Target, an ArsR family transcriptional regulator from Comamonadaceae (the sequence may be one domain of it): MTSPRETAAAACIDALDSAFFKALSEPARVAILRVLVLQGRADVGSIAEQVPQDRSVVARHLQVLERARILRSETEGRHTFYAIDGDGVLEQMKALTTLLQTLQPLCCPR

Starting design, a minibinder of 69 residues: MKKKKIMLIKFLDGFVEFLEKFREALRSGDFSDQELLRKFLNFLPDFIKFIEEFERERRRRRRRRKKKK

Modelled complex:
């Protein structure tokens, strides 16, 4: 009774509920990512100067992004610096590509 | 900060927009925009390539920093 299209769509729904894709659903976290793309790496204070949220909110978002493997951190002295975790992003982009390649012919059979 | 960083911002913004549209299509079961998946399947190889180059350059800069102390 469950069609191959419904099965593929359910797999996509499950993937989008993962920490990686959930972390990207929050506009404040996307704004932080833009800062890090432009600067390469930055600590909490530098990021907080460039976004509307205060330092404690920014710190919480950075921890969510790190747990999701979107960011990595490195401590130098008393400062923690964040940068995009390219390996984590690549892993997820390749997985998403596979899911979309499975779904596309079932939704758009050409 | 030049063309590469601007392109990464454009890729990030396009990817976020795709995720929003894709979630909506999955939730509703409405894939009436039949080019949605095709467009992003064409987009993703370029995005992956830029991320790979970004990581390769970061590793080169990190090794130079460690060597200099």
């Amino acid at each position: 009774m469950t069609s191959p299209r419904e099965t593929a769509a359910a797999a996509c729904i499950d993937a989008l509920d993962s920490a990686f894709f959930k972390a990207l659903s929050e506009p404040a976290r996307v704004a932080i990512l833009r800062v890090l793309v432009l600067q390469g790496r930055a600590d909490v204070g530098s990021i907080a100067e460039q976004v509307p949220q205060d330092r404690s909110v920014v710190a919480r978002h950075l921890q969510v992004l790190e747990r999701a493997r979107i960011l990595r951190s490195e401590t130098e002295g008393r400062h923690t610096f964040y940068a995009i975790d390219g390996d984590g992003v690549l892993e997820q982009m390749k997985a998403l590509t596979t899911l979309l390649q499975t779904l596309q012919p079932l939704c758009c059979p050409r | 900060m030049k063309k590469k960083k601007i392109m990464l911002i454009k890729f990030l913004d396009g990817f976020v927009e795709f995720l929003e549209k894709f979630r909506e299509a999955l939730r509703s079961g409405d894939f009436s925009d039949q080019e949605l998946l095709r467009k992003f399947l064409n987009f993703l190889p370029d995005f992956i390539k830029f991320i790979e180059e970004f990581e390769r350059e970061r590793r080169r800069r990190r090794r130079r920093r460690k060597k200099k102390k």

No binding was measured for anything described here; every structure and every effect is a computed prediction.

## Variant 1: Leu19Ile

The first change was made to the starting design, which served as the current lead. Leu19, in the binder's first helix, lay against the target's Phe21 and Leu24. With isoleucine there, the variant ranked lower, and the lead stayed as it was. Ile19 touched the target's Leu16 and Phe21 but no longer reached Leu24. The two side chains are equally greasy, so the difference probably lies in shape: isoleucine branches closer to the backbone.

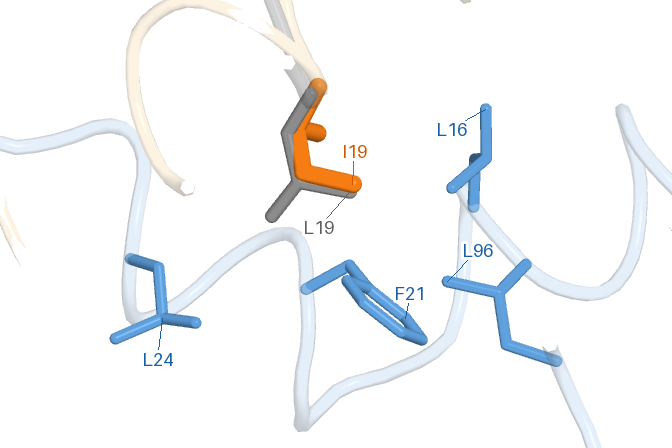
Leu19Ile, with the old side chain in gray, the new one in orange and target residues, including Leu16, Phe21 and Leu24, in blue. In every panel, a dashed line is a polar contact in that particular model; some don't hold up in repeat predictions, and the text doesn't count them.

## Variant 2: Leu8Thr and Leu12Tyr

Two changes were made together in the first helix. Leu8 had rested on the target's Val37, and Leu12 had covered Val30, Leu33 and Arg34. The pair was predicted to bind far more weakly than the current lead, which was kept. The model could not place either new side chain with confidence. Both changes put a polar group where a purely greasy side chain had been, which may be the cause, but the pair cannot be split into separate effects.

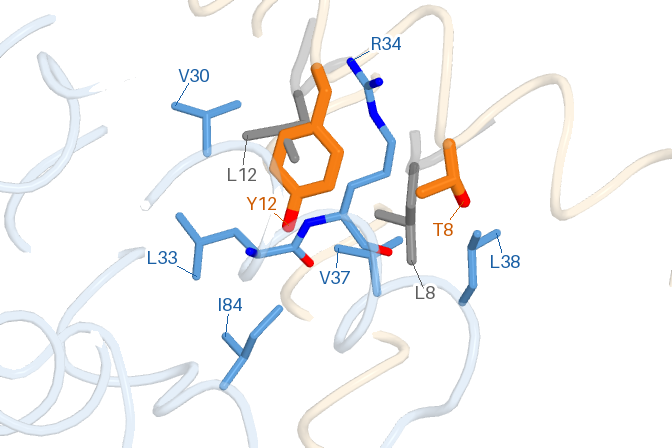
Leu8Thr and Leu12Tyr near the target's Val30, Leu33, Arg34 and Val37.

## Variant 3: Leu8Ala and Glu55Gly

Leu8 was changed again, this time along with Glu55 in the second helix. Glu55 had formed a salt bridge with the target's Arg72 and a side-chain hydrogen bond to the backbone of Gly86. Predicted affinity was lower, so the lead did not change. Ala8 made only slight contact with the target's Val37, and Gly55 had no lasting contact at all. Glycine has no side chain to carry a charge, so losing the salt bridge may have hurt, though the shortened residue 8 may share the blame.

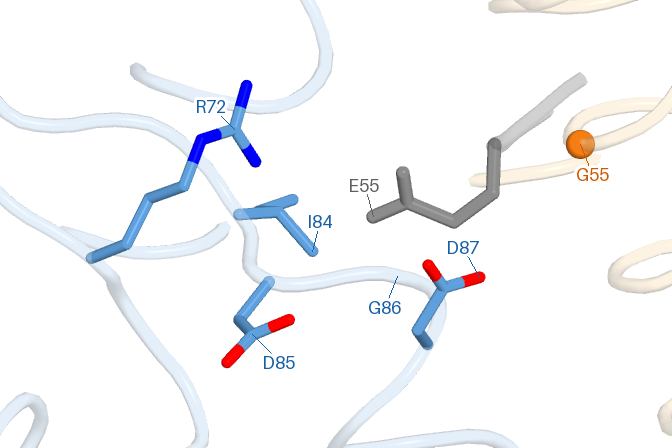
Glu55Gly near the target's Arg72, Gly86 and Asp87.

## Variant 4: Leu19Phe

Position 19 came up again, with Leu19 still set against the target's Phe21 and Leu24. The phenylalanine variant ranked lower than the current lead and was dropped. Phe19 met the target's Leu16 and Phe21 but not Leu24. Nearby, the binder's Arg23 and Arg27 gained salt bridges with the target's Asp17, while Phe15 lost touch with Met93 and Leu96. The larger ring may have disturbed its neighbors.

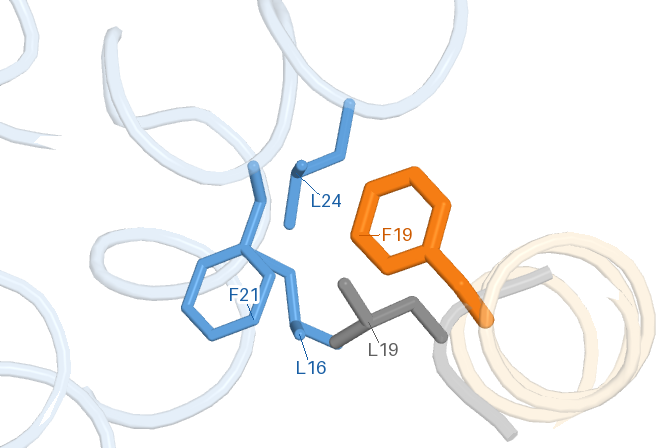
Leu19Phe near the target's Leu16, Phe21 and Leu24.

## Variant 5: Leu19Arg

Here the same leucine, with the same two target contacts, gave way to arginine. The variant was predicted to bind more tightly, and it became the current lead, so Arg19 was carried forward. Arg19 formed a salt bridge with the target's Asp17, and its side chain hydrogen-bonded to Ser25 and to the backbone of Leu16. It also lay along Lys22. The likely reason is charge: a long, positive side chain can pair with Asp17, which leucine cannot.

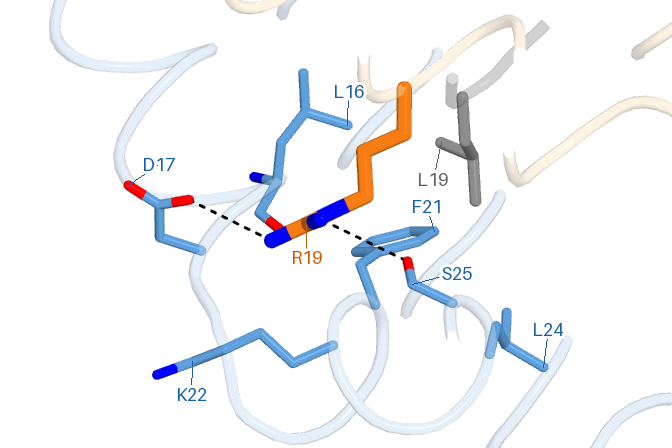
Leu19Arg near the target's Leu16, Asp17, Lys22 and Ser25.

## Variant 6: Leu41Trp

Leu41, in the second helix, sat against the target's Leu100 and Gln104. Replacing it with tryptophan gave a variant that ranked lower, leaving the Arg19 design in the lead. Trp41 kept both contacts and added Cys108, but the binder's Gln34 lost its own contact with Cys108, and Lys5 and Phe11 each lost a contact farther off. The bulk of tryptophan may have crowded this spot.

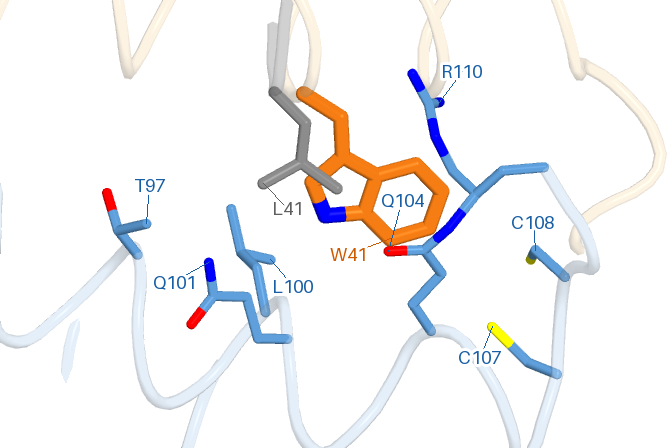
Leu41Trp near the target's Leu100, Gln104 and Cys108.

## Variant 7: Arg62Lys

Arg62, near the end of the second helix, came only loosely near the target's Glu74 in the current lead. Lysine in its place left the predicted affinity about the same, and the lead was retained. Lys62 made no steady contact. The change kept the positive charge and gave up very little, which fits the flat result.

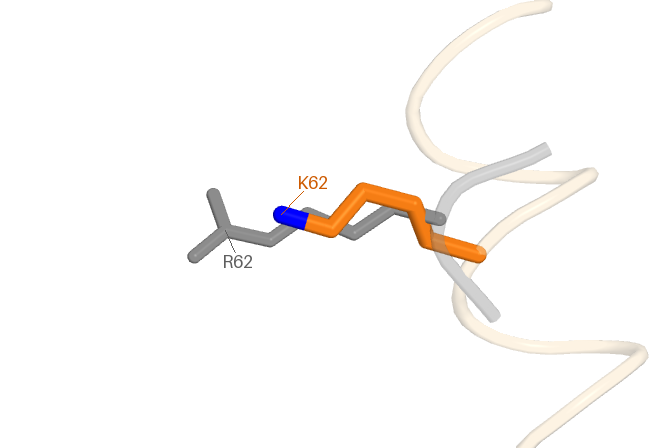
Arg62Lys, with no target residue close enough to be drawn.

## Variant 8: Lys5Phe and Gln34Leu

Lys5, in the first helix, lay against the target's Val37 and Leu38, and its side chain hydrogen-bonded to the backbone of Leu38. Gln34, in the second helix, touched Cys108. With both changed, the variant was predicted to bind more weakly and was set aside. Phe5 still covered Val37 and Leu38 but could not replace the hydrogen bond, a plausible cost. Leu34 still touched Cys108, so its share of the result is unclear.

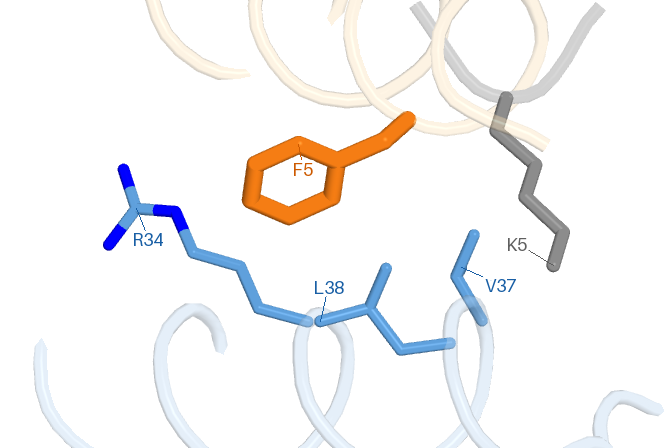
Lys5Phe near the target's Arg34, Val37 and Leu38.

## Variant 9: Leu44Ala

Leu44, in the second helix, rested on the target's Thr97. The alanine variant ranked higher than the current lead and replaced it, so Ala44 now joined Arg19. Ala44 still touched Thr97, while the binder's Phe40 picked up Met93 and Leu41 picked up Gln101. A smaller side chain may have let these neighbors settle closer, though the contacts give only a partial explanation.

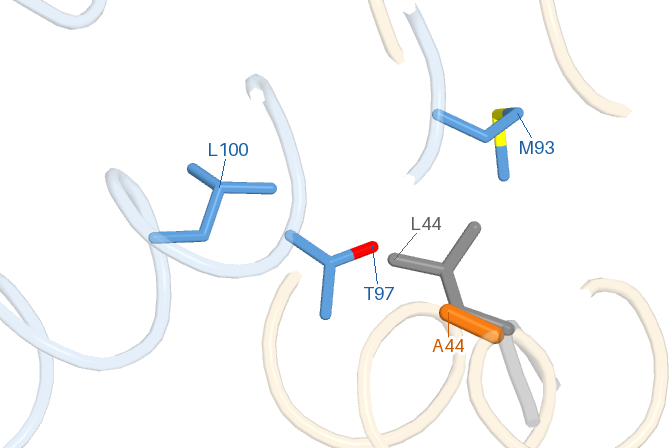
Leu44Ala near the target's Met93, Thr97 and Leu100.

## Variant 10: Leu41Phe

Leu41 was now in contact with the target's Leu100, Gln101 and Gln104. Phenylalanine at this position was predicted to bind far more weakly, and the lead held. Phe41 kept all those contacts and added Thr97, so its own contacts do not explain the drop. Elsewhere, the binder's Phe18 lost Leu100 and Phe11 lost Leu24. As with tryptophan here, an aromatic ring may simply be too large.

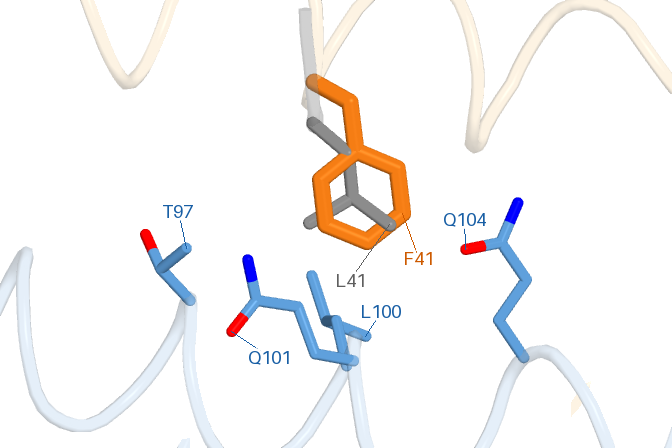
Leu41Phe near the target's Thr97, Leu100, Gln101 and Gln104.

## Variant 11: Arg38Asn

Arg38, in the second helix, had no steady contact with the target. Its asparagine variant ranked lower, and the current lead was kept. Asn38 actually gained a hydrogen bond to the target's Gln104, and salt bridges appeared from the binder's Glu55 to Arg72 and from Arg62 to Glu74. Phe18 lost Leu100, but on balance the contacts do not account for the result.

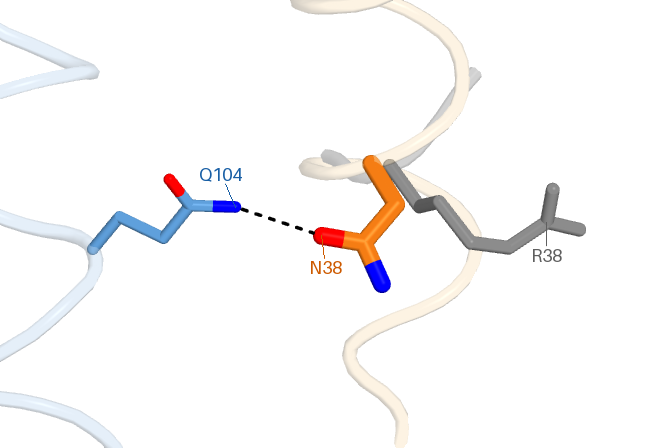
Arg38Asn near the target's Gln104.

## Variant 12: Gln34Phe

Gln34 still touched the target's Cys108. When phenylalanine took its place, predicted affinity was far lower, and the change was not kept. Phe34 reached both Cys107 and Cys108, yet the binder's Phe31 lost Leu103 and Phe18 lost Leu100. The large ring may have gained its own contacts at the expense of those around it.

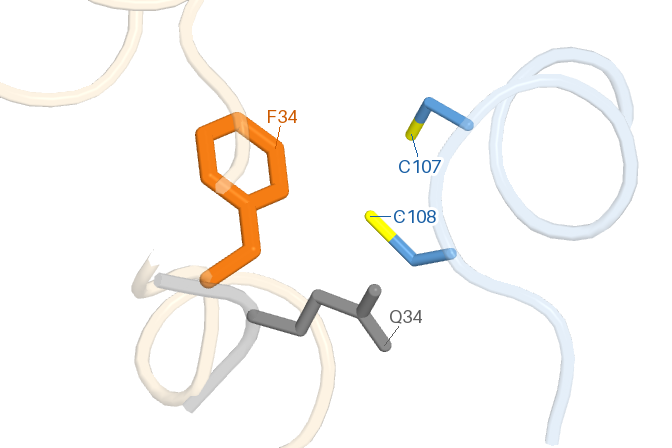
Gln34Phe near the target's Cys107 and Cys108.

## Variant 13: Arg19Ala

This change returned to Arg19, with its salt bridge to the target's Asp17, its side-chain hydrogen bond to the backbone of Leu16, and its contacts with Lys22 and Ser25. The alanine variant ranked far lower, so Arg19 stayed. Ala19 had no confident placement. Alanine is short and uncharged, so it could not take over the pairing with Asp17.

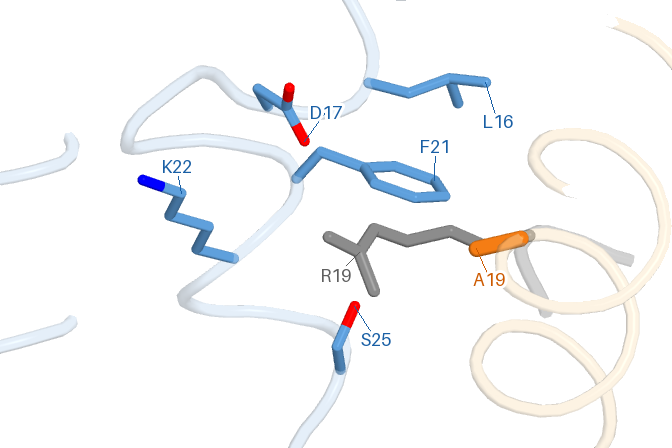
Arg19Ala near the target's Leu16, Asp17, Lys22 and Ser25.

## Variant 14: Arg19Phe

The same arginine, with the same contacts, was next exchanged for phenylalanine. The variant was predicted to bind far more weakly than the current lead, which remained in place. Phe19 lay against the target's Leu16, Phe21 and Leu96, but the salt bridge and hydrogen bond were gone. Greasy contact alone apparently did not make up for the lost charge.

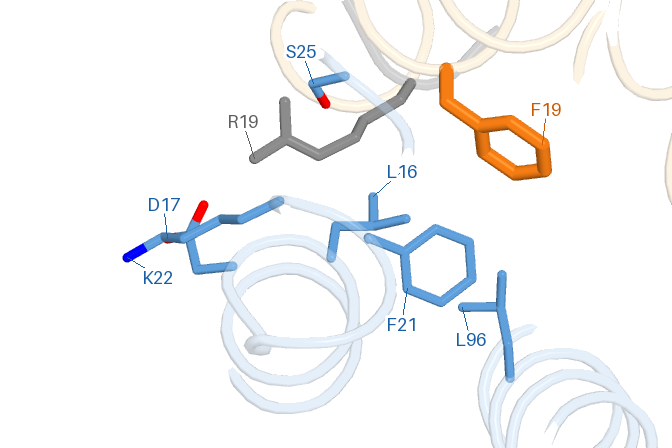
Arg19Phe near the target's Leu16, Asp17, Phe21 and Leu96.

## Variant 15: Phe31Trp

Phe31, in the loop between the helices, touched the target's Leu103, Cys107 and Cys108. Its tryptophan counterpart ranked lower, and the lead did not move. Trp31 held on to Leu103 and Cys107 but lost Cys108. Both residues are aromatic, so the larger size of tryptophan is the likelier problem.

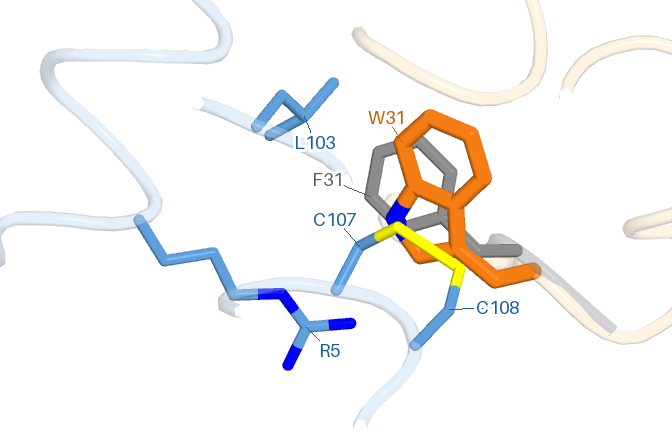
Phe31Trp near the target's Leu103, Cys107 and Cys108.

## Variant 16: Phe40Val and Glu55Leu

Both changes fell in the second helix. Phe40 covered the target's Met93, Leu96 and Leu100; Glu55 lay on Gly86, with its negative charge uncomfortably close to that of Asp87. Predicted affinity was far lower for the pair, which was rejected. Val40 kept only Leu100, as expected of a smaller side chain. Leu55 removed the like charge and touched Gly86 and Asp87, but the binder's Arg59 lost its salt bridge with Asp87. Which change did more harm is unknown.

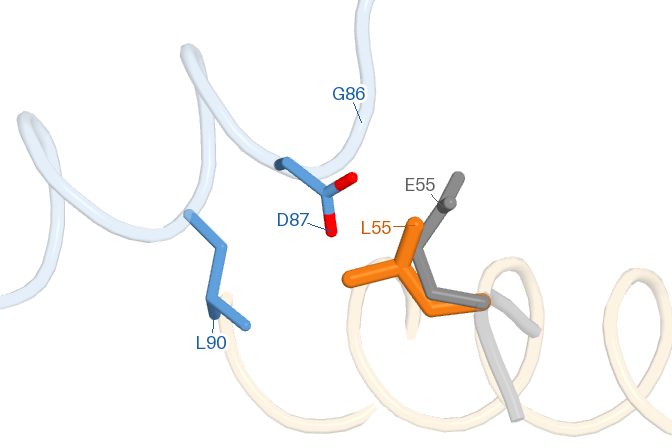
Glu55Leu near the target's Gly86, Asp87 and Leu90.

## Variant 17: Ile51Tyr

Ile51, in the second helix, sat on the target's Gly86 and Leu90. With tyrosine there, the variant was predicted to bind more weakly, and the current lead survived. Tyr51 kept both contacts and added Val89, so lost contact is not the explanation. Tyrosine's size or its polar hydroxyl may suit this greasy spot less well.

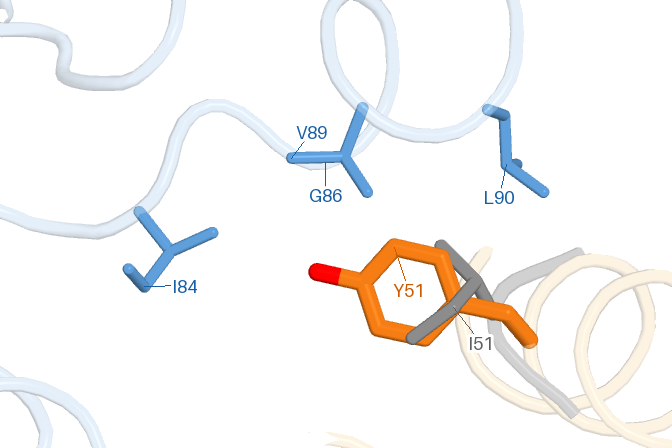
Ile51Tyr near the target's Gly86, Val89 and Leu90.

## Variant 18: Lys5Gln and Phe15Met

Two changes were made in the first helix. Lys5 still had its contacts with the target's Val37 and Leu38 and its hydrogen bond to the backbone of Leu38; Phe15 touched Phe21 and Leu24. The pair ranked higher than the current lead, and both changes were carried forward. Gln5 preserved everything Lys5 had done, as a polar side chain can. Met15 kept Phe21 but not Leu24, while the binder's Phe11 gained Phe20 and Val89. The gain cannot be assigned to either change alone.

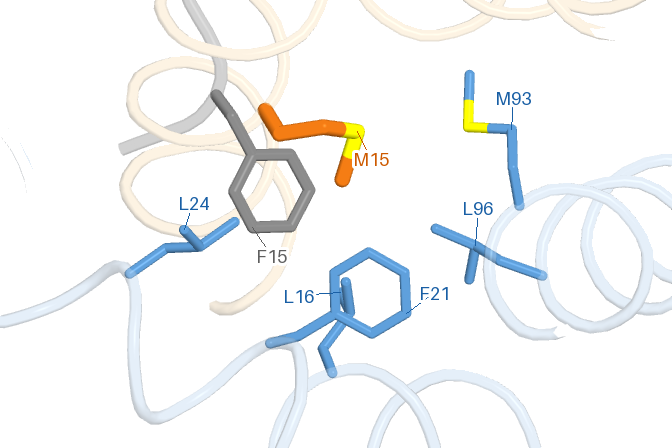
Phe15Met near the target's Phe21, Leu24, Met93 and Leu96.

## The best design

The last lead was the best overall, and it ranked far higher than the starting design. It carries Lys5Gln, Phe15Met, Leu19Arg and Leu44Ala: MKKKQIMLIKFLDGMVEFREKFREALRSGDFSDQELLRKFLNFAPDFIKFIEEFERERRRRRRRRKKKK

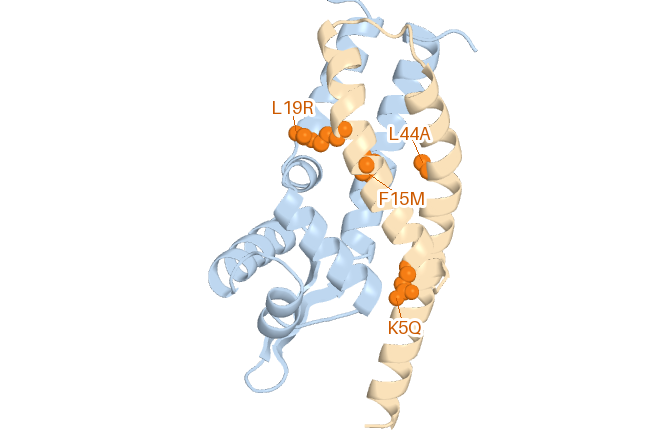
The whole final complex, with the target in pale blue, the binder in pale orange and the side chains that differ from the start as orange spheres.

## What the predictions favor

The clearest lesson concerns binder position 19. Beside the target's Asp17, the predictions favor a long, positively charged side chain; leucine was weaker, and isoleucine, phenylalanine and alanine did not help.

Along the second helix, size matters. Position 41 favors leucine over larger aromatics, 44 favors alanine over leucine, and 51 favors isoleucine over tyrosine. In the loop, position 31 favors phenylalanine over tryptophan. Position 34 is best left as glutamine, since phenylalanine did badly and leucine was tested only alongside another change.

Other lessons are less certain because changes came together. Position 5 seems to want a polar side chain that can hydrogen-bond to the backbone of the target's Leu38. Positions 8 and 12 probably want greasy side chains, 40 a large aromatic, and 55 glutamate. Position 15 accepts methionine, but its own effect is unknown. At 62, arginine and lysine look interchangeable.

Above all, avoid giving up the charge pairing at Asp17, and do not assume that a bigger side chain with more contacts will be predicted to bind better.